Antibody Design Against a Microvirga DUF6894 Domain-Containing Protein

Target sequence: MPRYFFDTHDGTRFTRDDKGKELKDLEAAKAEAKKALPDIVKDEVSDGDRRAFVVIVKDEAVRPILRVTLSLNVETLSQGSTEAAR

Starting antibody Fv, with heavy and light chains each numbered sequentially: VH: QVQLVQSGAEVKKPGASVKVSCETSGYNSRKYSISWVRQAPGHGLEWMGWILPYFDTTNYAQKLQGRVTMTTDTSTSTAYMELRSLRSDDTAVYYCARGPVFSQPLAYWGQGTLVTVSS VL: DIQMTQSPSSVSASVGDRVTITCRASQGISNYLAWFQHKPGKAPKLLIYAASSLQSGVPSRFSGSGSGTDFTLTISSLQPEDFATYYCQQYYSNPFTFGQGTRLEIK

Modelled complex:
Amino acid sequence: MPRYFFDTHDGTRFTRDDKGKELKDLEAAKAEAKKALPDIVKDEVSDGDRRAFVVIVKDEAVRPILRVTLSLNVETLSQGSTEAAR
Amino acid sequence: QVQLVQSGAEVKKPGASVKVSCETSGYNSRKYSISWVRQAPGHGLEWMGWILPYFDTTNYAQKLQGRVTMTTDTSTSTAYMELRSLRSDDTAVYYCARGPVFSQPLAYWGQGTLVTVSS
Amino acid sequence: DIQMTQSPSSVSASVGDRVTITCRASQGISNYLAWFQHKPGKAPKLLIYAASSLQSGVPSRFSGSGSGTDFTLTISSLQPEDFATYYCQQYYSNPFTFGQGTRLEIK
Repeated sequence: MPRYFFDTHDGTRFTRDDKGKELKDLEAAKAEAKKALPDIVKDEVSDGDRRAFVVIVKDEAVRPILRVTLSLNVETLSQGSTEAAR
Repeated sequence: QVQLVQSGAEVKKPGASVKVSCETSGYNSRKYSISWVRQAPGHGLEWMGWILPYFDTTNYAQKLQGRVTMTTDTSTSTAYMELRSLRSDDTAVYYCARGPVFSQPLAYWGQGTLVTVSS
Repeated sequence: DIQMTQSPSSVSASVGDRVTITCRASQGISNYLAWFQHKPGKAPKLLIYAASSLQSGVPSRFSGSGSGTDFTLTISSLQPEDFATYYCQQYYSNPFTFGQGTRLEIK
């Protein structure tokens, strides 16, 4: 089975995956990242109105092949809905 | 409540291997990393490596490359650290600690496991 | 690897003293810096994270400051239970290295 690597970062802090995980194919690697990221972030997000959490999937050649991003953005709306539509 | 409970003290001879366990509870063990940190007598804390169970991600301190293996068993919520080809300077207290993937540092620690390497 | 250098290596102080310990990173680590207290026979205890955020349950006499490469831990009025070894740790990038430690001793 092909081996895939899952690097994580939040825009500044970066953690390289040096071991990787054997998965059936690219679709399995994508599914793994899409499932894991919300699960991990759910318990780690505490503060801030703008947060981004990223998993980079790399192939056996250590080449980035997917970027999976989960973002939280909070926007304060002061008056009526017309300002929010901008 | 988060708990990390480690296996008991061990006495080993040079050239042997040791495998320390860290049983976790009170949280979803797949979503957090486990770091392994040791302290030799008279020395400071030394970060050994890290594992994230969700992706089976590992990263080891360069000086331990080739001698250390970190694994997890998600069905028992247990992390393992195996150190091979033991030397006398591997005598230390070994700790597991839960770490964040993104935001917070090592807030939760196991009680420590003394490994003594002597002939 | 990012090296973390603590100063001083040891401090002799009395109860009630103000103590300052510094930590310098070999490259920029933003605010990804933690301080730990370690007593013999016990696990390390997290005091400060994100350079200046006080961990829950830690007395307010502990404070941290700094960003980038230079960081400081301050104990404003030393108590008997504060005699221990203190470590900084960067968690900016793997490997997550510790400083060499600062031993705080009774004068």

All structures and binding outcomes here are computed predictions, with no experimental affinity measurements behind them.

Trial 1. Heavy P100R/V101Y gives stronger predicted binding than the starting design. In CDR-H3, proline only grazes the target, whereas R100 lies against target E44 and forms a salt bridge with D47. Y101 keeps valine's contacts with target I40 and E44 but loses those with T8 and R13. The new charge pairing is a plausible benefit, though neither substitution is tested alone. This becomes the baseline.

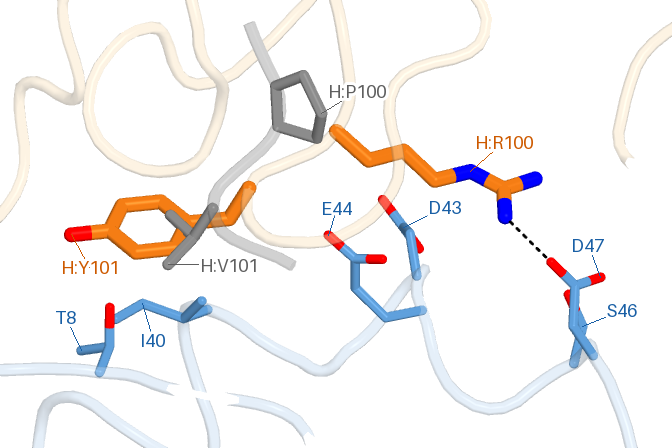
Heavy P100R/V101Y near target I40, E44 and D47, with old side chains gray, new ones orange and target residues blue. These views use one predicted model apiece and draw its polar contacts as dashes; a bond that most other predictions lack is treated as absent in the text.

Trial 2. With heavy R100E/light Y92Q, predicted binding is much weaker. No reliable pose emerges. Glutamate would put negative charge beside target E44 and D47, so repulsion is a reasonable inference, but the light tyrosine resting on target T12 also goes. The baseline stays.

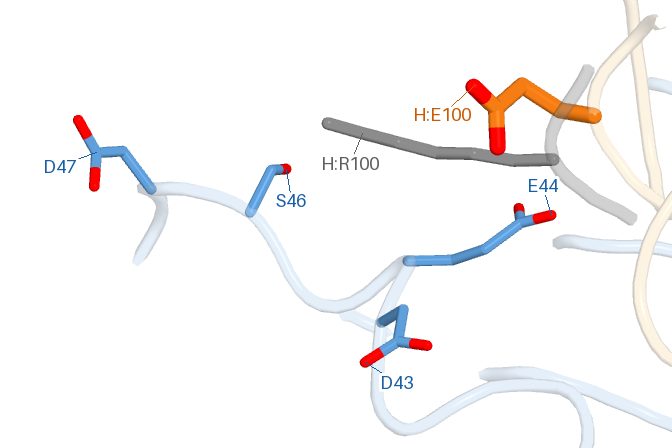
Heavy R100E with target D43, E44 and D47.

Trial 3. Heavy K31R/S103N leaves predicted binding essentially unchanged. In CDR-H1, arginine keeps lysine's salt bridge to target D39 and adds a hydrogen bond to its backbone. N103 retains the backbone hydrogen bond to target E44 but loses serine's side-chain bond. Gain and loss may cancel, and neither substitution is kept.

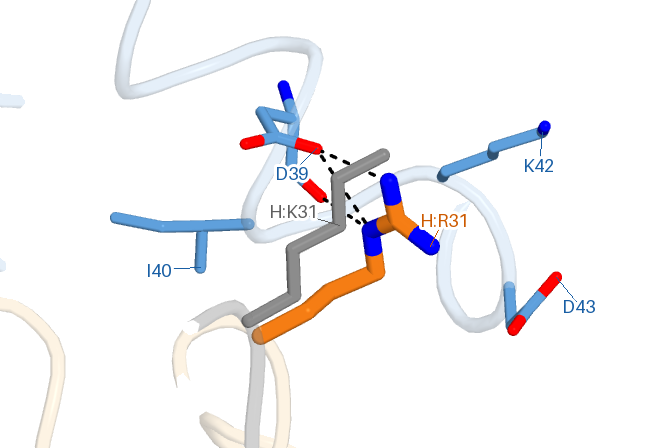
Heavy K31R with target D39, K42 and D43.

Trial 4. For heavy Q104R, the predicted effect is positive. Glutamine merely brushes target R13, while arginine hydrogen-bonds to target T15. Heavy Y101 also gains packing and a hydrogen bond at target T8. These contacts apparently outweigh the cost of bringing a positive charge near target R13. R104 joins the baseline.

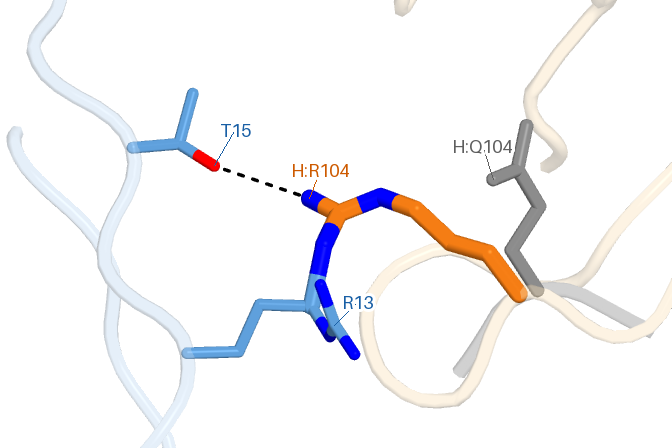
Heavy Q104R with target R13 and T15.

Trial 5. Heavy F102Y weakens predicted binding. Phenylalanine sits among target T8, H9, D10, I40, E44 and F53, between strands and helix. Tyrosine adds a hydrogen bond to the target H9 backbone but loses the T8 packing and the backbone bond to E44. The hydroxyl probably displaces a well-seated ring, so F102 remains.

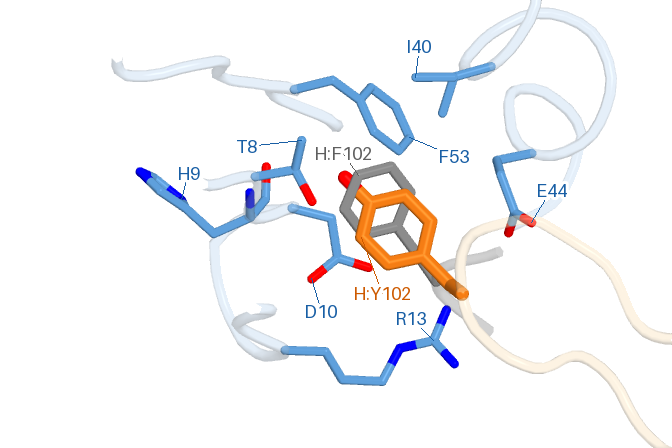
Heavy F102Y with target T8, H9, I40, E44 and F53.

Trial 6. Light Y91F/Y92L has a roughly neutral predicted effect. Both CDR-L3 tyrosines hydrogen-bond to target R13 through their backbones, while their replacements make only glancing contact. The contacts do not explain why this costs so little. The baseline is unchanged.

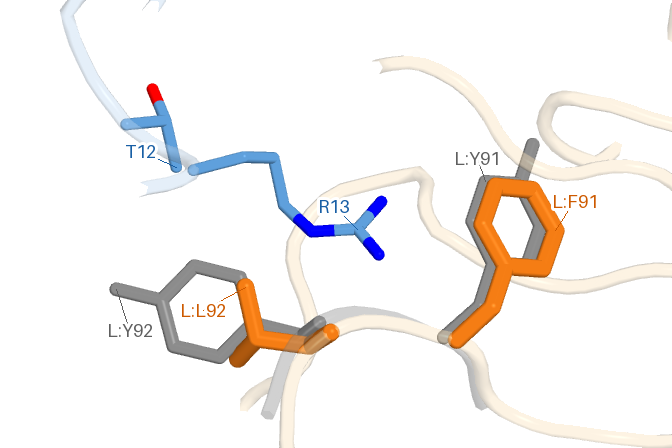
Light Y91F/Y92L with target T12 and R13.

Trial 7. After heavy Y54D, predicted binding is far weaker. The CDR-H2 tyrosine covers target helix residues A36, D39 and I40 and hydrogen-bonds to D39. The variant has no dependable pose, but aspartate presumably uncovers this surface and sets one carboxylate against another. Y54 is retained.

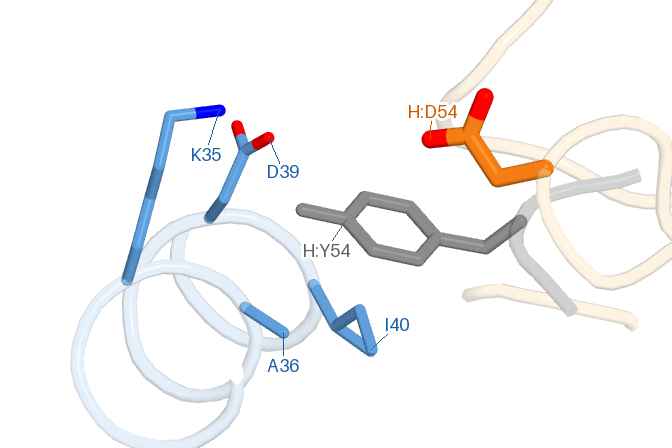
Heavy Y54D, laid onto the baseline pose, with target A36, D39 and I40.

Trial 8. Heavy K31R/light Y92L strengthens predicted binding. Here lysine only rests against target D39, whereas arginine adds a salt bridge and a bond to its backbone. Light L92 preserves tyrosine's backbone bond to target R13. Each substitution appeared earlier in a neutral pair, so partners and background seem to matter, and neither earns sole credit. Both enter the baseline.

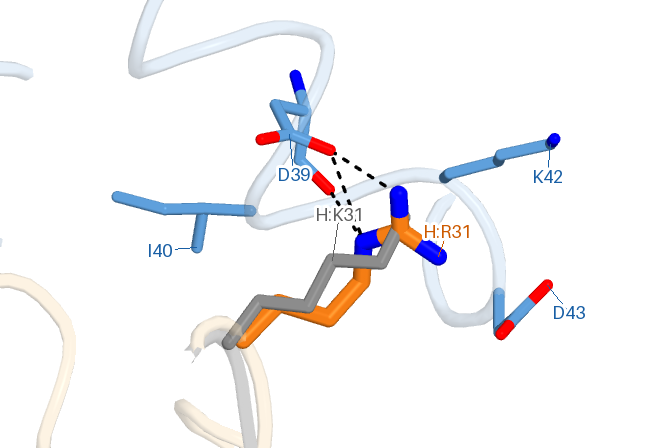
Heavy K31R with target D39, I40 and K42.

Trial 9. The predicted effect of heavy R31Y/F102T is strongly negative. No credible pose is found. Tyrosine cannot reproduce arginine's salt bridge to target D39, and threonine is probably too small for the site spanning target T8, I40, V41 and F53. Either loss could be responsible, and the pair is discarded.

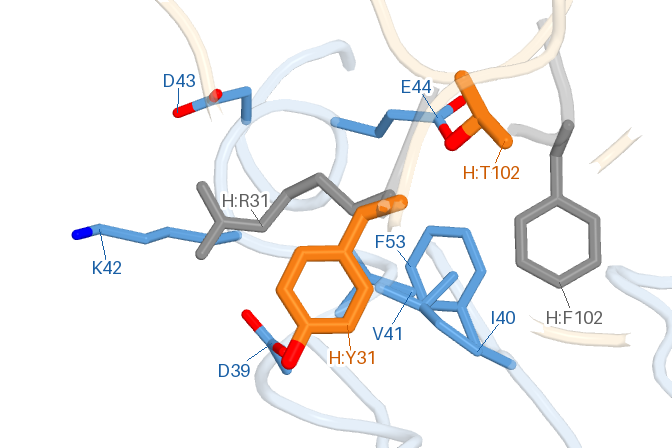
Heavy R31Y/F102T, laid onto the baseline pose, with target D39, I40, V41 and F53.

Trial 10. Predicted binding is stronger with heavy S33L/P105R/light L92F. Heavy position 33 has no stable target contact before or after. Unlike proline, heavy R105 reaches target D47, although heavy R100 loses its own salt bridge there. Light F92 keeps the backbone bond to target R13, against which heavy F102 and light Y32 now pack. Closer enclosure of R13 may help, but the contributions cannot be separated. All three are carried forward.

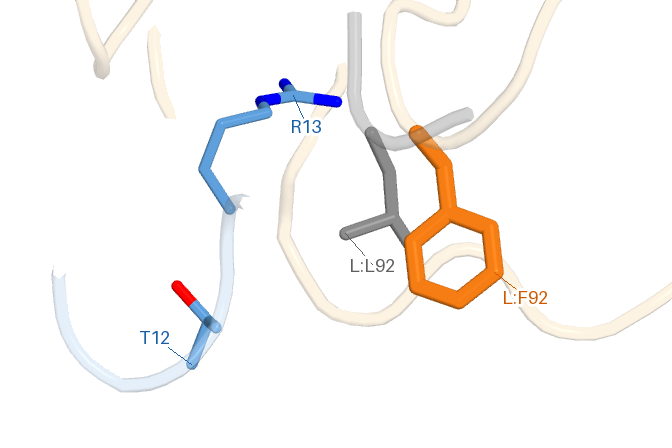
Light L92F with target T12 and R13.

Trial 11. Heavy D56S/R100K/R104Y has a negative predicted effect. Serine gives up aspartate's salt bridge with target K19. Tyrosine loses arginine's hydrogen bond to target T15 and most of its contact with R13. K100 preserves the contacts with target D43 and E44 and adds a salt bridge to D47, so the other two substitutions are likelier causes. The baseline holds.

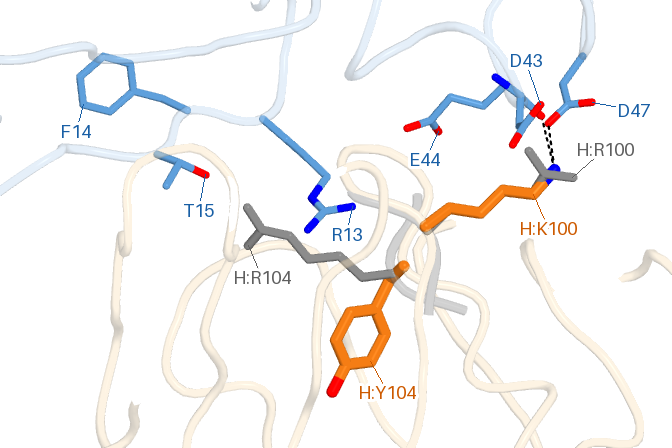
Heavy R100K/R104Y with target R13, T15, E44 and D47.

Trial 12. Heavy W50Y/S103G/R105G makes predicted binding much weaker. Either ring at position 50 just skims target T15. The glycines lose the backbone bond to target E44 and the salt bridge to D47, and the pose shifts. Two glycines may leave CDR-H3 too flexible to hold its contacts. None is adopted.

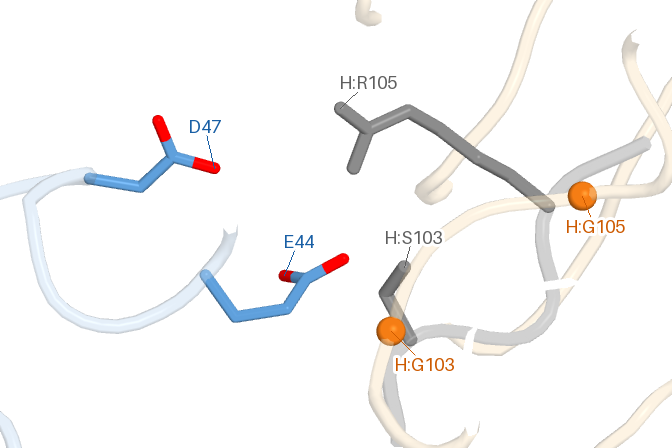
Heavy S103G/R105G with target E44 and D47.

Trial 13. With heavy R31K/Y101A/R104Q, the predicted effect is strongly negative. Lysine keeps the salt bridge to target D39 but not arginine's reach to I40, K42 and D43. Alanine trades tyrosine's contacts with target T8, I40 and E44 for a backbone bond to R13, and glutamine loses the T15 bond. The losses probably accumulate, and the baseline stands.

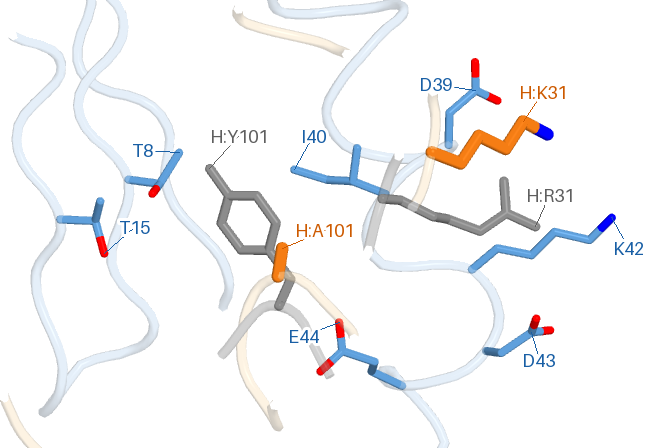
Heavy R31K/Y101A with target T8, D39, I40 and D43.

Trial 14. Heavy R104M sharply weakens predicted binding. Methionine removes the like-charge pairing with target R13, but also most of the packing there and the hydrogen bond to T15. Together with trial 4, this suggests that a long, flexible side chain is not enough and that arginine's guanidinium group matters. R104 stays.

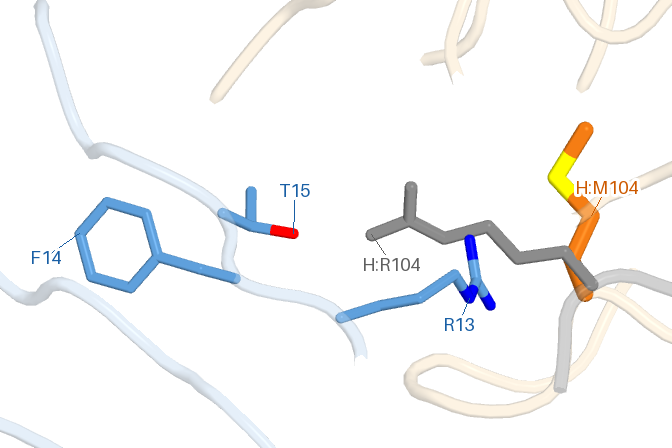
Heavy R104M with target R13, F14 and T15.

Trial 15. Heavy N28S yields stronger predicted binding. Asparagine, in CDR-H1, hardly meets target D39, and serine makes no lasting contact. Elsewhere, heavy R100 regains its salt bridge to target D47 while heavy R31 loses one to D43. These contacts offer no clear explanation. S28 enters the baseline.

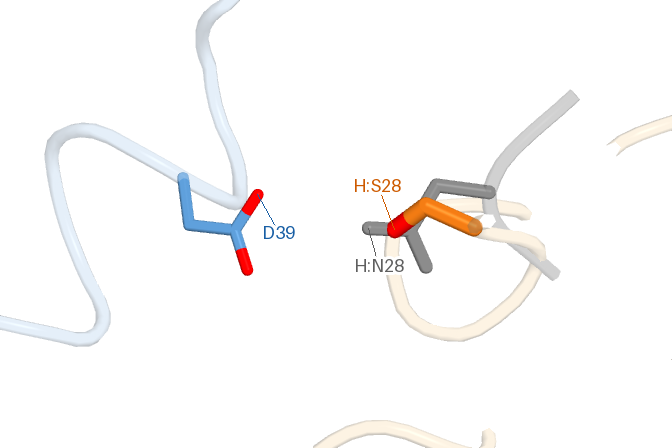
Heavy N28S with target D39.

Trial 16. Predicted binding is far weaker with heavy R105P/light F92L/F96W. Neither residue at heavy 105 holds a steady target contact here. Light W96 packs more closely on target R13, but light L92 loses its backbone bond and heavy F102 its packing there. Since earlier baselines contained P105 and L92, crowding by tryptophan is possible, though not isolated. All three are set aside.

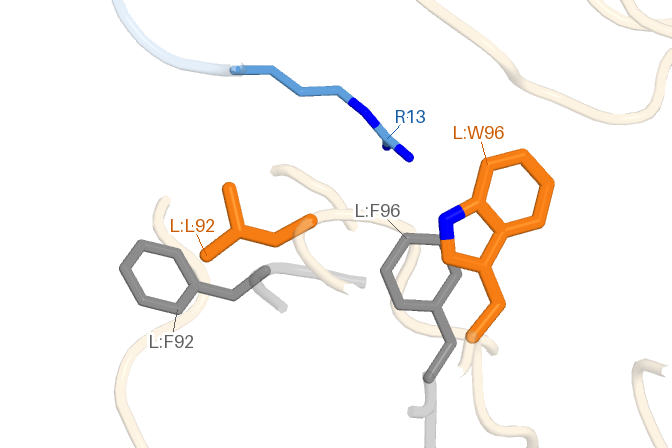
Light F92L/F96W with target R13.

Trial 17. Heavy Y32I/Y101P has a large negative predicted effect. Isoleucine loses tyrosine's hydrogen bond to target D43. Proline still touches target I40 but loses the T8 contacts and the backbone bond to E44, consistent with its lack of both a hydroxyl and a backbone NH. Both tyrosines are kept.

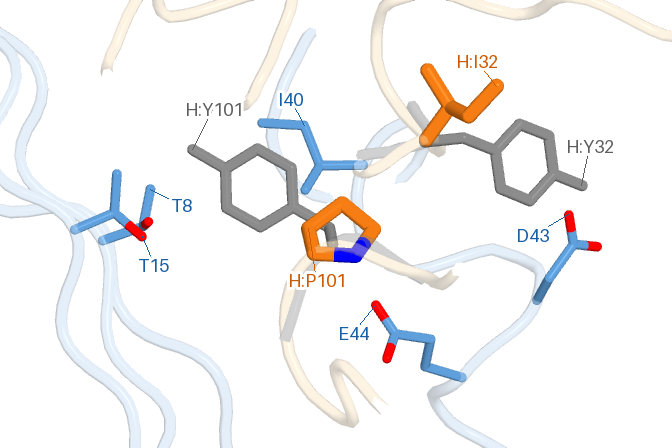
Heavy Y32I/Y101P with target T8, I40, D43 and E44.

Trial 18. Heavy L52I/light Y91L gives much weaker predicted binding. Isoleucine loosens leucine's packing on target T15, while light L91 keeps the backbone bond to target R13. Nearby, heavy Y54 loses its hold on target D39 and I40. Beta branching may disturb CDR-H2, though losing the light-chain ring could also matter. The baseline is unchanged.

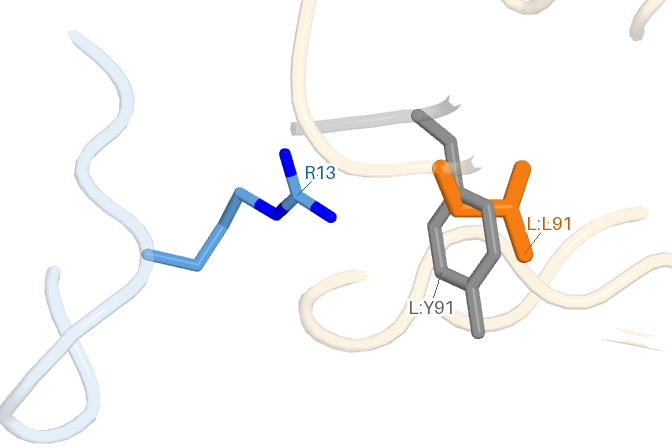
Light Y91L with target R13.

The best design is the baseline from trial 15, with far stronger predicted binding than the start and a confidently modelled interface. It carries heavy N28S/K31R/S33L/P100R/V101Y/Q104R/P105R and light Y92F.

Final sequence: VH: QVQLVQSGAEVKKPGASVKVSCETSGYSSRRYLISWVRQAPGHGLEWMGWILPYFDTTNYAQKLQGRVTMTTDTSTSTAYMELRSLRSDDTAVYYCARGRYFSRRLAYWGQGTLVTVSS VL: DIQMTQSPSSVSASVGDRVTITCRASQGISNYLAWFQHKPGKAPKLLIYAASSLQSGVPSRFSGSGSGTDFTLTISSLQPEDFATYYCQQYFSNPFTFGQGTRLEIK

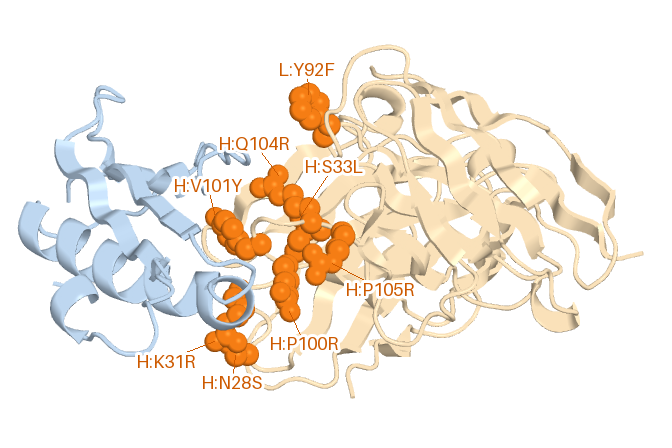
The final complex, with the target pale blue, the binder pale orange and side chains that differ from the start as orange spheres.

For this target, the predictions favor aromatic side chains around I40: phenylalanine at heavy 102, reaching toward target F53, and tyrosines at heavy 54 and 101, hydrogen-bonding to target D39 and T8. They favor positive charge facing the acidic stretch from target D39 to D47, supplied by heavy R31 and R100, with heavy Y32 bonding to D43.

At the target loop bearing R13 and T15, they favor arginine at heavy 104 despite the like charge. The best design also keeps backbone bonds to target R13 from light Y91 and F92, heavy L52 against target T15, and heavy D56 paired with target K19. Serine is preferred to asparagine at heavy 28, for unclear reasons.

The clearest substitutions to avoid are aspartate at heavy 54, tyrosine at heavy 102 and methionine at heavy 104. Less certainly, because they were tested only in combination, the predictions disfavor an acid at heavy 100, small residues or proline in place of the CDR-H3 rings, and glycines at heavy 103 and 105.